Substitutions in a minibinder against a YkgJ family protein

The target is a YkgJ family cysteine cluster protein from Planctomycetota, possibly a single domain of it.

Target sequence: MPKTPAPKAPWYADGLKFTCTQCGNCCTGAPGYVYVDDEEIRMIAEFIGRSDGTLGREHLRRVGRRYSLTEDRRSGDCCFLKEVDGKRICSIYPVRPLQCRTWPFWDINLASPADWADAAKGCPGMNKGRHYDLVQIQLRAGAQSWGEVPV

Starting binder sequence: NELEELDQLYGELHDLAEEINHYLKERGIPPSKEFYRIYKRVMKYIRKGRPTIKEAKRYIRKLKKIFKKIKAAQ

Computed backbone of the complex, before any changes:
Amino acid sequence: MPKTPAPKAPWYADGLKFTCTQCGNCCTGAPGYVYVDDEEIRMIAEFIGRSDGTLGREHLRRVGRRYSLTEDRRSGDCCFLKEVDGKRICSIYPVRPLQCRTWPFWDINLASPADWADAAKGCPGMNKGRHYDLVQIQLRAGAQSWGEVPV
Amino acid sequence: NELEELDQLYGELHDLAEEINHYLKERGIPPSKEFYRIYKRVMKYIRKGRPTIKEAKRYIRKLKKIFKKIKAAQ
Repeated sequence: MPKTPAPKAPWYADGLKFTCTQCGNCCTGAPGYVYVDDEEIRMIAEFIGRSDGTLGREHLRRVGRRYSLTEDRRSGDCCFLKEVDGKRICSIYPVRPLQCRTWPFWDINLASPADWADAAKGCPGMNKGRHYDLVQIQLRAGAQSWGEVPV
Repeated sequence: NELEELDQLYGELHDLAEEINHYLKERGIPPSKEFYRIYKRVMKYIRKGRPTIKEAKRYIRKLKKIFKKIKAAQ
């Protein structure tokens, strides 16, 4: 197979700023999916004190060949979103799934400045805080597996 | 129930979109505007709400046709 030629410098070549404000917006609202693979399930299970290496139906549901964390049917809140002292926080923040840890550096947000700006409408931590250089951005974008995509 | 059916359909849709994207990347083929528009929409459902069952079925049909054309052109 021929190798793809090296791409021209992307529009974000000088880096982007982001720091999670733990606002909870990505963990609630319109219902979506938070994909987890077997390793992430094991890590979360350990973190919340389960000894069996897995999560129950209160935390997991099947989505095709993948698993997603559950959400409350009425609010859309991720099952691990908690309110503590008036702030909405992820109760498993240190072991957040790869999907959550790589936000906002997903390919679809990085496709253009307009796509990045659109993502920023729902994420107050974008365009401020820590500076991520090109390599750091590309590593996060390239790491995403969406809960282990089957071949 | 309807949520379970939708999750199954969205999972199929997402798998198909990623299969096509990986096929194109492995071969150095740039995605068409039509494919990329659908791909972006499918991936946005991850955070911006689920499709309807009708939308999911429609996108699955469209992606199958696109993939067939891509393979035929190789």

Nothing here is measured in the laboratory: the structures and the effects on binding are all computational predictions.

1. We begin with His14Ile/Arg47Leu. In the binder's first helix, His14 hydrogen-bonds to target Tyr35 and touches Arg66 and Trp146. In the second, Arg47 lies against target Cys26 and Trp103 and hydrogen-bonds to the Gly122 backbone. The pair is predicted to impair binding severely, so the starting design remains the parent. No reliable bound arrangement emerges. Neither new side chain can form a hydrogen bond, which may matter, but we cannot divide the blame.

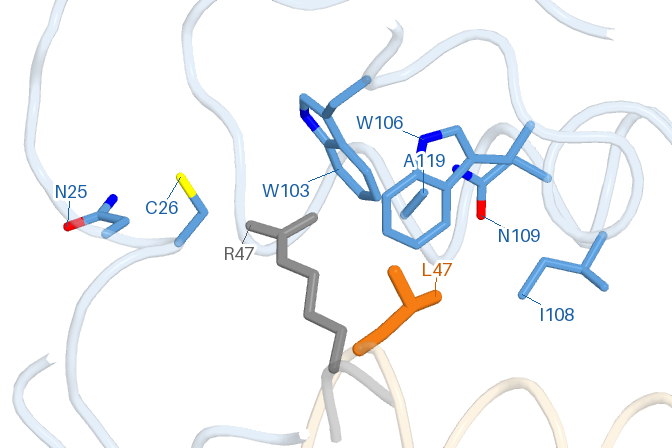
Arg47Leu near target Cys26, Trp103 and Trp106, with the old side chain in gray, the new one in orange and target residues in blue. In every panel, a dashed line is a polar contact in that particular model; the text follows the consensus of the predictions, so the two can differ.

2. Next comes Tyr10Val, where the first helix rests a ring against target Tyr33. The substitution is predicted to improve binding, and this candidate becomes the parent. Valine still reaches Tyr33, although binder His14 loses touch with Arg66 and Trp146, and binder Arg50 gives up a backbone hydrogen bond to target Pro31. The contacts do not explain the gain, but a compact hydrophobic group may simply fit here more easily.

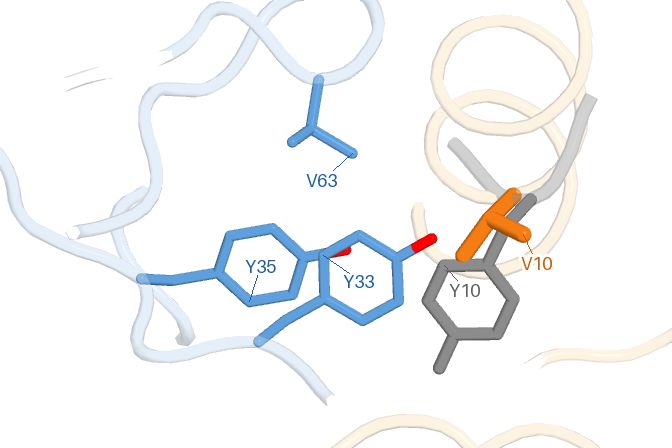
Tyr10Val with target Tyr33, Tyr35 and Val63.

3. Tyr45Phe removes a hydroxyl from a second-helix residue that only grazes target Pro31, Gly32 and Tyr33. Predicted binding is essentially unchanged, and we keep the parent. Phenylalanine brushes the same residues just as lightly, so the hydroxyl seems to contribute little.

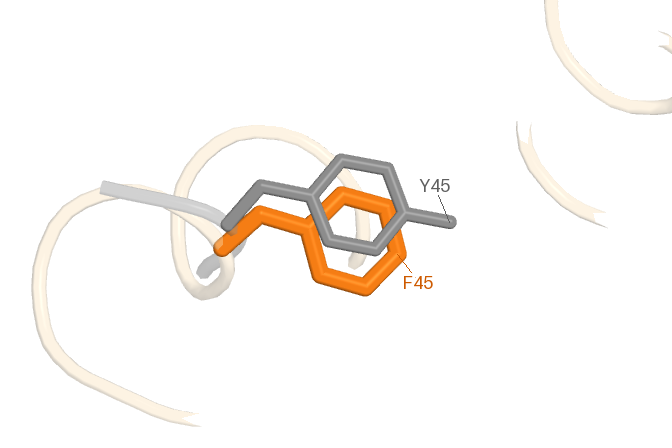
Tyr45Phe, with no target residue near enough to be drawn.

4. In the loop after the second helix we have Gly49Ser. The glycine shares a backbone hydrogen bond with target Pro31. Serine is predicted to impair binding greatly and is discarded. It only skims Ala30 and Pro31, without that bond, while binder Arg47 loses target Cys26 and binder Arg50 no longer leans on Tyr33. Glycine allows backbone angles that other residues resist, and this loop probably needs that freedom.

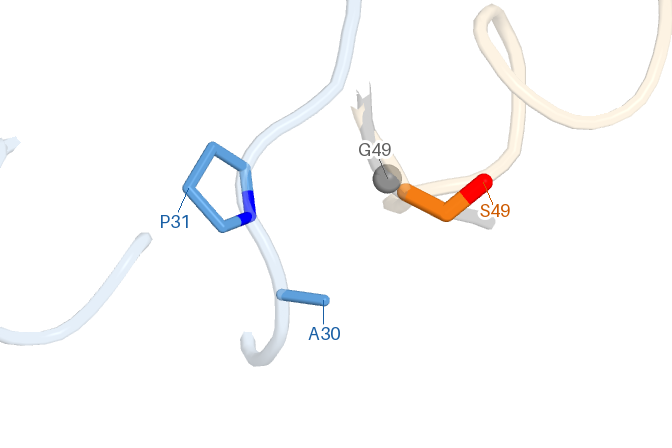
Gly49Ser beside target Ala30 and Pro31.

5. Gln8Tyr/Val10Phe puts two rings on the first helix, where Gln8 just brushes target Gly64 and Val10 sits against Tyr33. This candidate is predicted to impair binding, and the parent stays. Tyr8 finds no lasting partner, while Phe10 still meets Tyr33. Binder His14 regains target Arg66, but binder Glu18, Tyr36 and Ile46 lose contact with Trp146, Ala111 and Trp106, respectively. This fits a preference for a small residue at position 10, though Tyr8 could also be responsible.

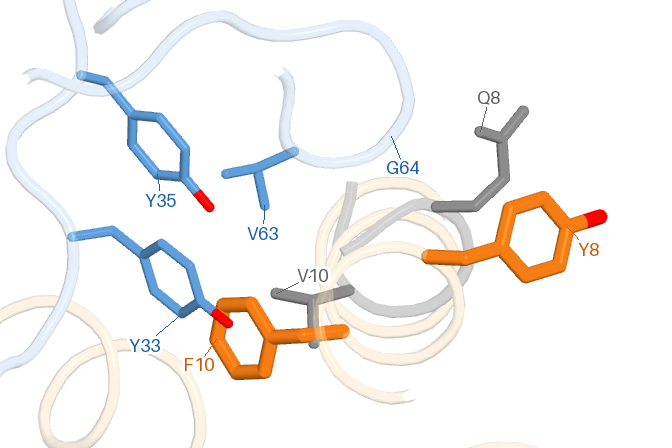
Gln8Tyr/Val10Phe with target Tyr33, Tyr35, Val63 and Gly64.

6. Staying on that helix, we come to Asp7Glu/Gly11Ala. Asp7 hydrogen-bonds to target Tyr33, forms a salt bridge with Arg61 and touches Val63. Gly11 lies in faint contact with Val63, Gly64 and Arg66. The prediction is that binding is strongly impaired, so neither substitution is kept. Glu7 retains only the salt bridge, Ala11 presses against Val63, and binder Arg50 loses its salt bridge to target Glu71. The longer acid may be misplaced, or the added methyl may hold the helix away from the target.

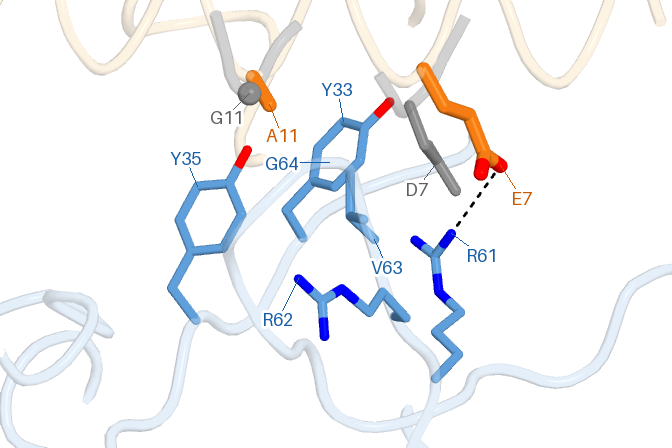
Asp7Glu/Gly11Ala with target Tyr33, Arg61, Val63 and their neighbors.

7. Asp7Gln/Gly11Gln revisits the same positions: the acid that engages target Tyr33, Arg61 and Val63, and the glycine that skirts Val63 and Gly64. Here too, binding is predicted to be badly impaired, and the parent stands. The binder docks differently, with Gln7 against target Pro31 and Gln11 hydrogen-bonded to Tyr33. Losing the charge or filling the space over the glycine could each disturb the original fit.

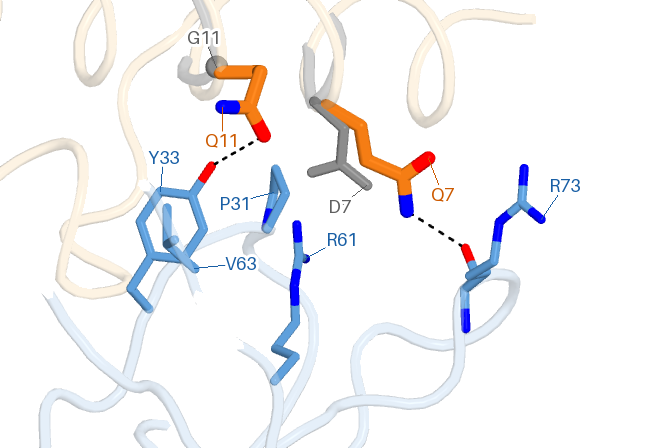
Asp7Gln/Gly11Gln near target Pro31, Tyr33, Arg61 and Val63, with the old binder superposed on the new pose.

8. Now consider Tyr36Asn/Arg50Lys. Tyr36, in the second helix, touches target Ala111. Arg50, in the loop, lies against target Pro31 and Tyr33, hydrogen-bonds to Tyr33 and pairs with Glu71, but also sits near the positively charged Arg61. Together they are predicted to improve binding, and both pass into the new parent. Asn36 makes no persistent contact, and Lys50 rests on Ala30. Binder Lys48 gains a hydrogen bond to the target Asn25 backbone, while Gly49 loses its bond to Pro31. The loop may be settling more comfortably, but neither substitution can be credited alone.

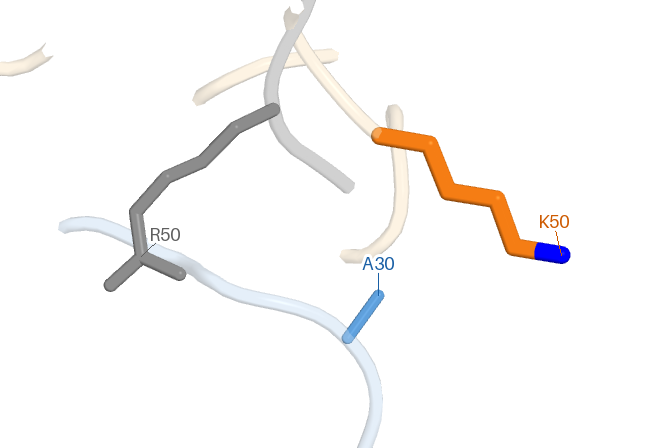
Arg50Lys with target Ala30, the old binder superposed on the new pose.

9. One step along the loop is Pro51Ala, at a residue only marginally in contact with target Pro31. Alanine is predicted to impair binding sharply, and the proline stays. Ala51 has no stable partner and the binder shifts, gaining some contacts but separating its Met43 from target Ile108 and its Glu18 from Trp146. Proline's rigid ring probably serves to hold the loop in shape.

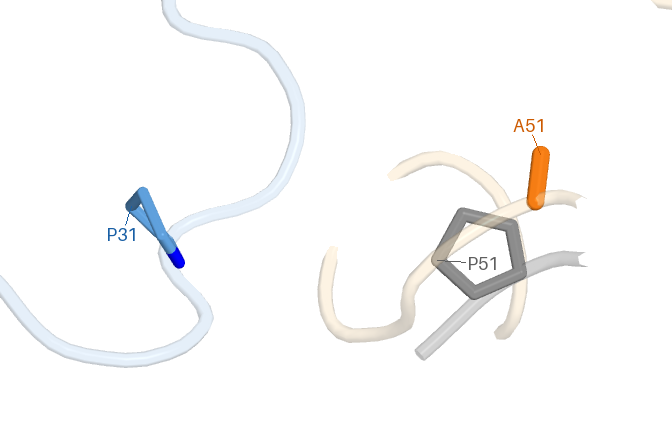
Pro51Ala beside target Pro31.

10. Lys48Glu reverses the charge of the loop residue that hydrogen-bonds to the target Asn25 backbone. We drop this candidate, as it is predicted to impair binding by a wide margin. Glu48 merely grazes Ala30 and Pro31, and binder Lys50 comes close to the like charge of target Arg61. Lysine can donate a hydrogen bond to a backbone carbonyl and a carboxylate cannot, which likely accounts for some of the loss.

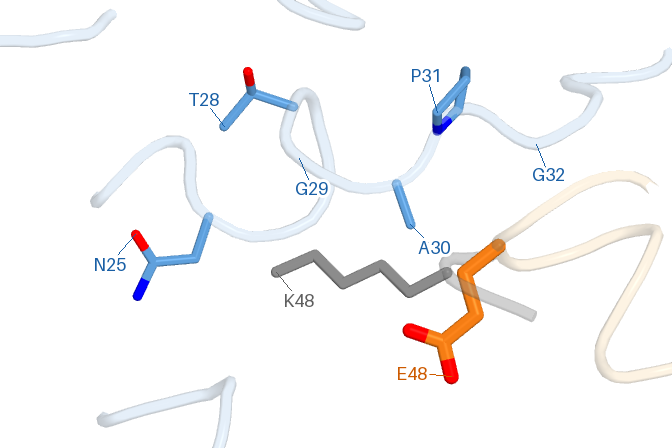
Lys48Glu with target Asn25 and the stretch from Thr28 to Gly32.

11. With Arg47Asp we return to the end of the second helix, where the arginine lies against target Cys26 and Trp103. Binding is predicted to be greatly impaired, leaving the parent in place. Aspartate hardly reaches Trp103, binder Lys44 loses its salt bridge to target Asp118, and Lys48 lets go of Asn25. A long, positive side chain seems to suit this aromatic site, consistent with the first candidate, which carried leucine here.

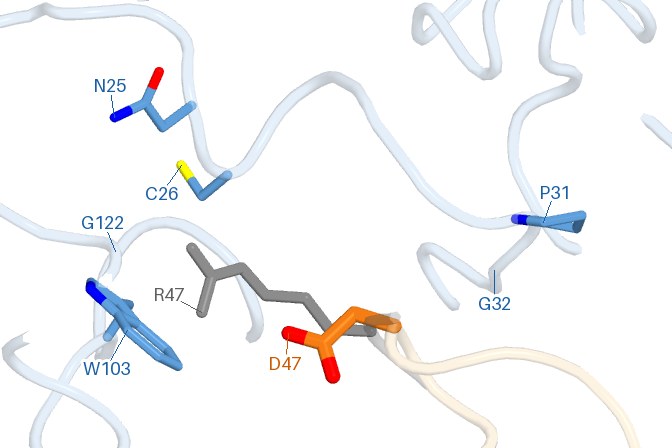
Arg47Asp with target Asn25, Cys26, Trp103, Gly122 and nearby residues.

12. Leu3Gln/His14Phe changes two first-helix residues. Leu3 scarcely meets target Arg73, while His14 both touches and hydrogen-bonds to Tyr35. The combination is predicted to impair binding heavily and is set aside. Gln3 has no regular contact. Phe14 touches Tyr35, Arg66 and Trp146 but cannot make the hydrogen bond, and binder Lys48 loses its bond to Asn25. As with isoleucine earlier, the polar ring of histidine may be missed, although position 14 is never changed alone.

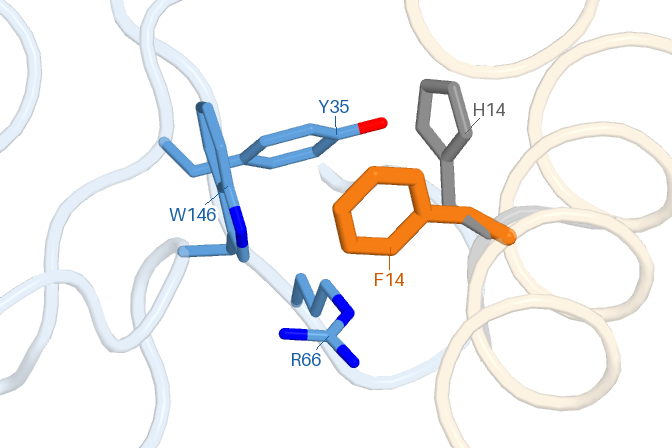
His14Phe with target Tyr35, Arg66 and Trp146.

13. Lys25Gln neutralizes a first-helix residue that forms a salt bridge with target Asp107. The substitution is predicted to impair binding, so lysine remains. Glutamine makes no dependable contact, and along the second helix the salt bridge from binder Lys44 to target Asp118 disappears too. Positive charge probably helps hold the binder against this acidic side of the target.

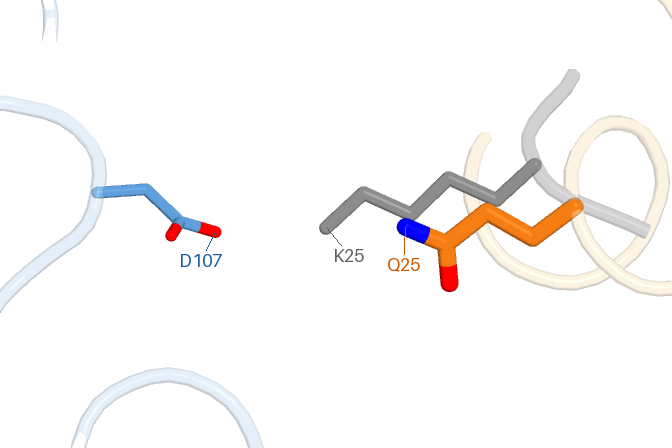
Lys25Gln with target Asp107.

14. We turn to Ile46Arg in the second helix. The isoleucine contacts target Tyr35, Trp106 and Trp146, and its backbone hydrogen-bonds to that of Tyr33. Arginine is predicted to improve binding and is carried into the parent. It keeps Tyr35 and Trp106, and it adds contact with Gln99, including a hydrogen bond from its own backbone. Binder Glu18 trades Trp146 for a salt bridge with target Arg66, and binder Tyr39 hydrogen-bonds to Asp107. Arginine's long chain and flat, charged tip plausibly suit a site that mixes aromatic and polar groups.

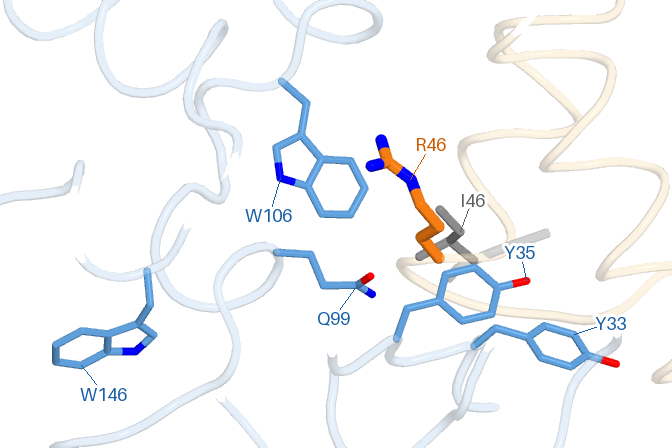
Ile46Arg with target Tyr33, Tyr35, Gln99, Trp106 and Trp146.

15. Asp7Gly/Asp15Tyr replaces two acids on the first helix. Asp7 engages target Tyr33, Arg61 and Val63, and Asp15 forms salt bridges with Arg65 and Arg66. This pair is predicted to impair binding drastically and goes no further. No trustworthy placement of the binder is found. Removing both partners for this arginine-rich surface is a likely cause, and glycine may also loosen the helix, but we cannot separate these effects.

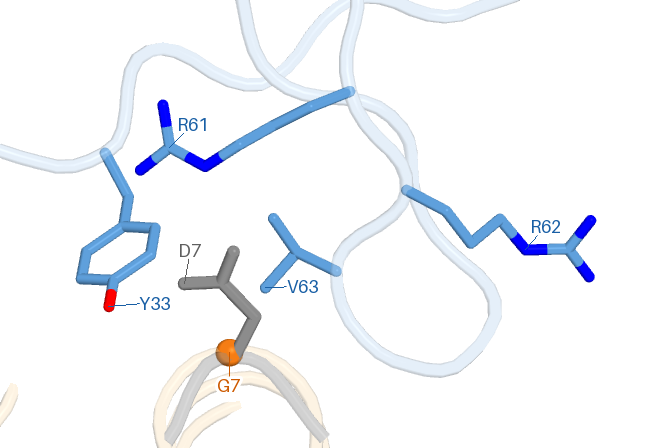
Asp7Gly near target Tyr33, Arg61, Arg62 and Val63, with the variant superposed on the earlier design's pose.

16. Tyr45His alters a second-helix residue whose backbone now hydrogen-bonds to that of target Tyr33. Histidine is predicted to impair binding, and the parent is retained. The backbone bond survives, but binder Arg46 ends up near the like charge of target Arg66. Since phenylalanine was tolerated in an earlier parent, a larger, more hydrophobic ring may help support this end of the helix.

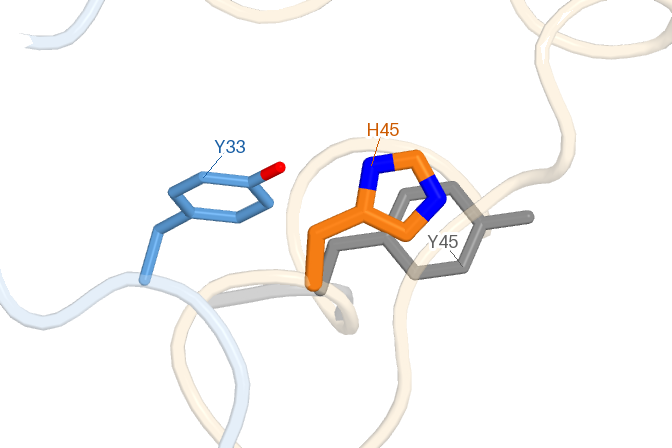
Tyr45His beside target Tyr33.

The best design overall is candidate 14, which carries Tyr10Val/Tyr36Asn/Ile46Arg/Arg50Lys. It is predicted to bind far better than the starting design, with a confidently modelled interface.

Final binder sequence: NELEELDQLVGELHDLAEEINHYLKERGIPPSKEFNRIYKRVMKYRRKGKPTIKEAKRYIRKLKKIFKKIKAAQ

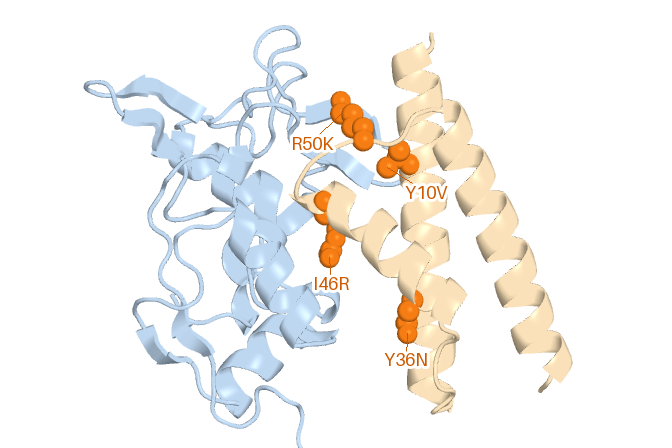
The whole final complex, with the target in pale blue, the binder in pale orange and the side chains that differ from the start as orange spheres.

So what does this target want? On the binder's first helix, the predictions favor acids facing the target's arginines: Asp7 at Arg61, Asp15 at Arg65 and Arg66, and Glu18 at Arg66. They favor a compact Val10 against target Tyr33 and Val63, and a hydrogen-bonding His14 at Tyr35. Lys25 is preferred to glutamine, although its salt bridge is absent from the final model.

On the second helix, the predictions favor arginines at 46 and 47, lying against the target's aromatic patch of Tyr35, Trp103 and Trp106, with tyrosine or phenylalanine at 45. Binder Tyr39 and Met43 cover target Ile108, while Lys40 and Lys44 pair with Asp115 and Asp118, though these four are never varied. In the loop, the favored residues are Lys48, donating hydrogen bonds to the target backbone at Asn25 and Thr28, a flexible Gly49 and a rigid Pro51.

The predictions argue against acids at 47 or 48 and against replacing the loop's glycine or proline. More tentatively, because the evidence comes from paired substitutions, they discourage changing Asp7 or Asp15, enlarging Gly11, or putting a purely hydrophobic side chain at 14.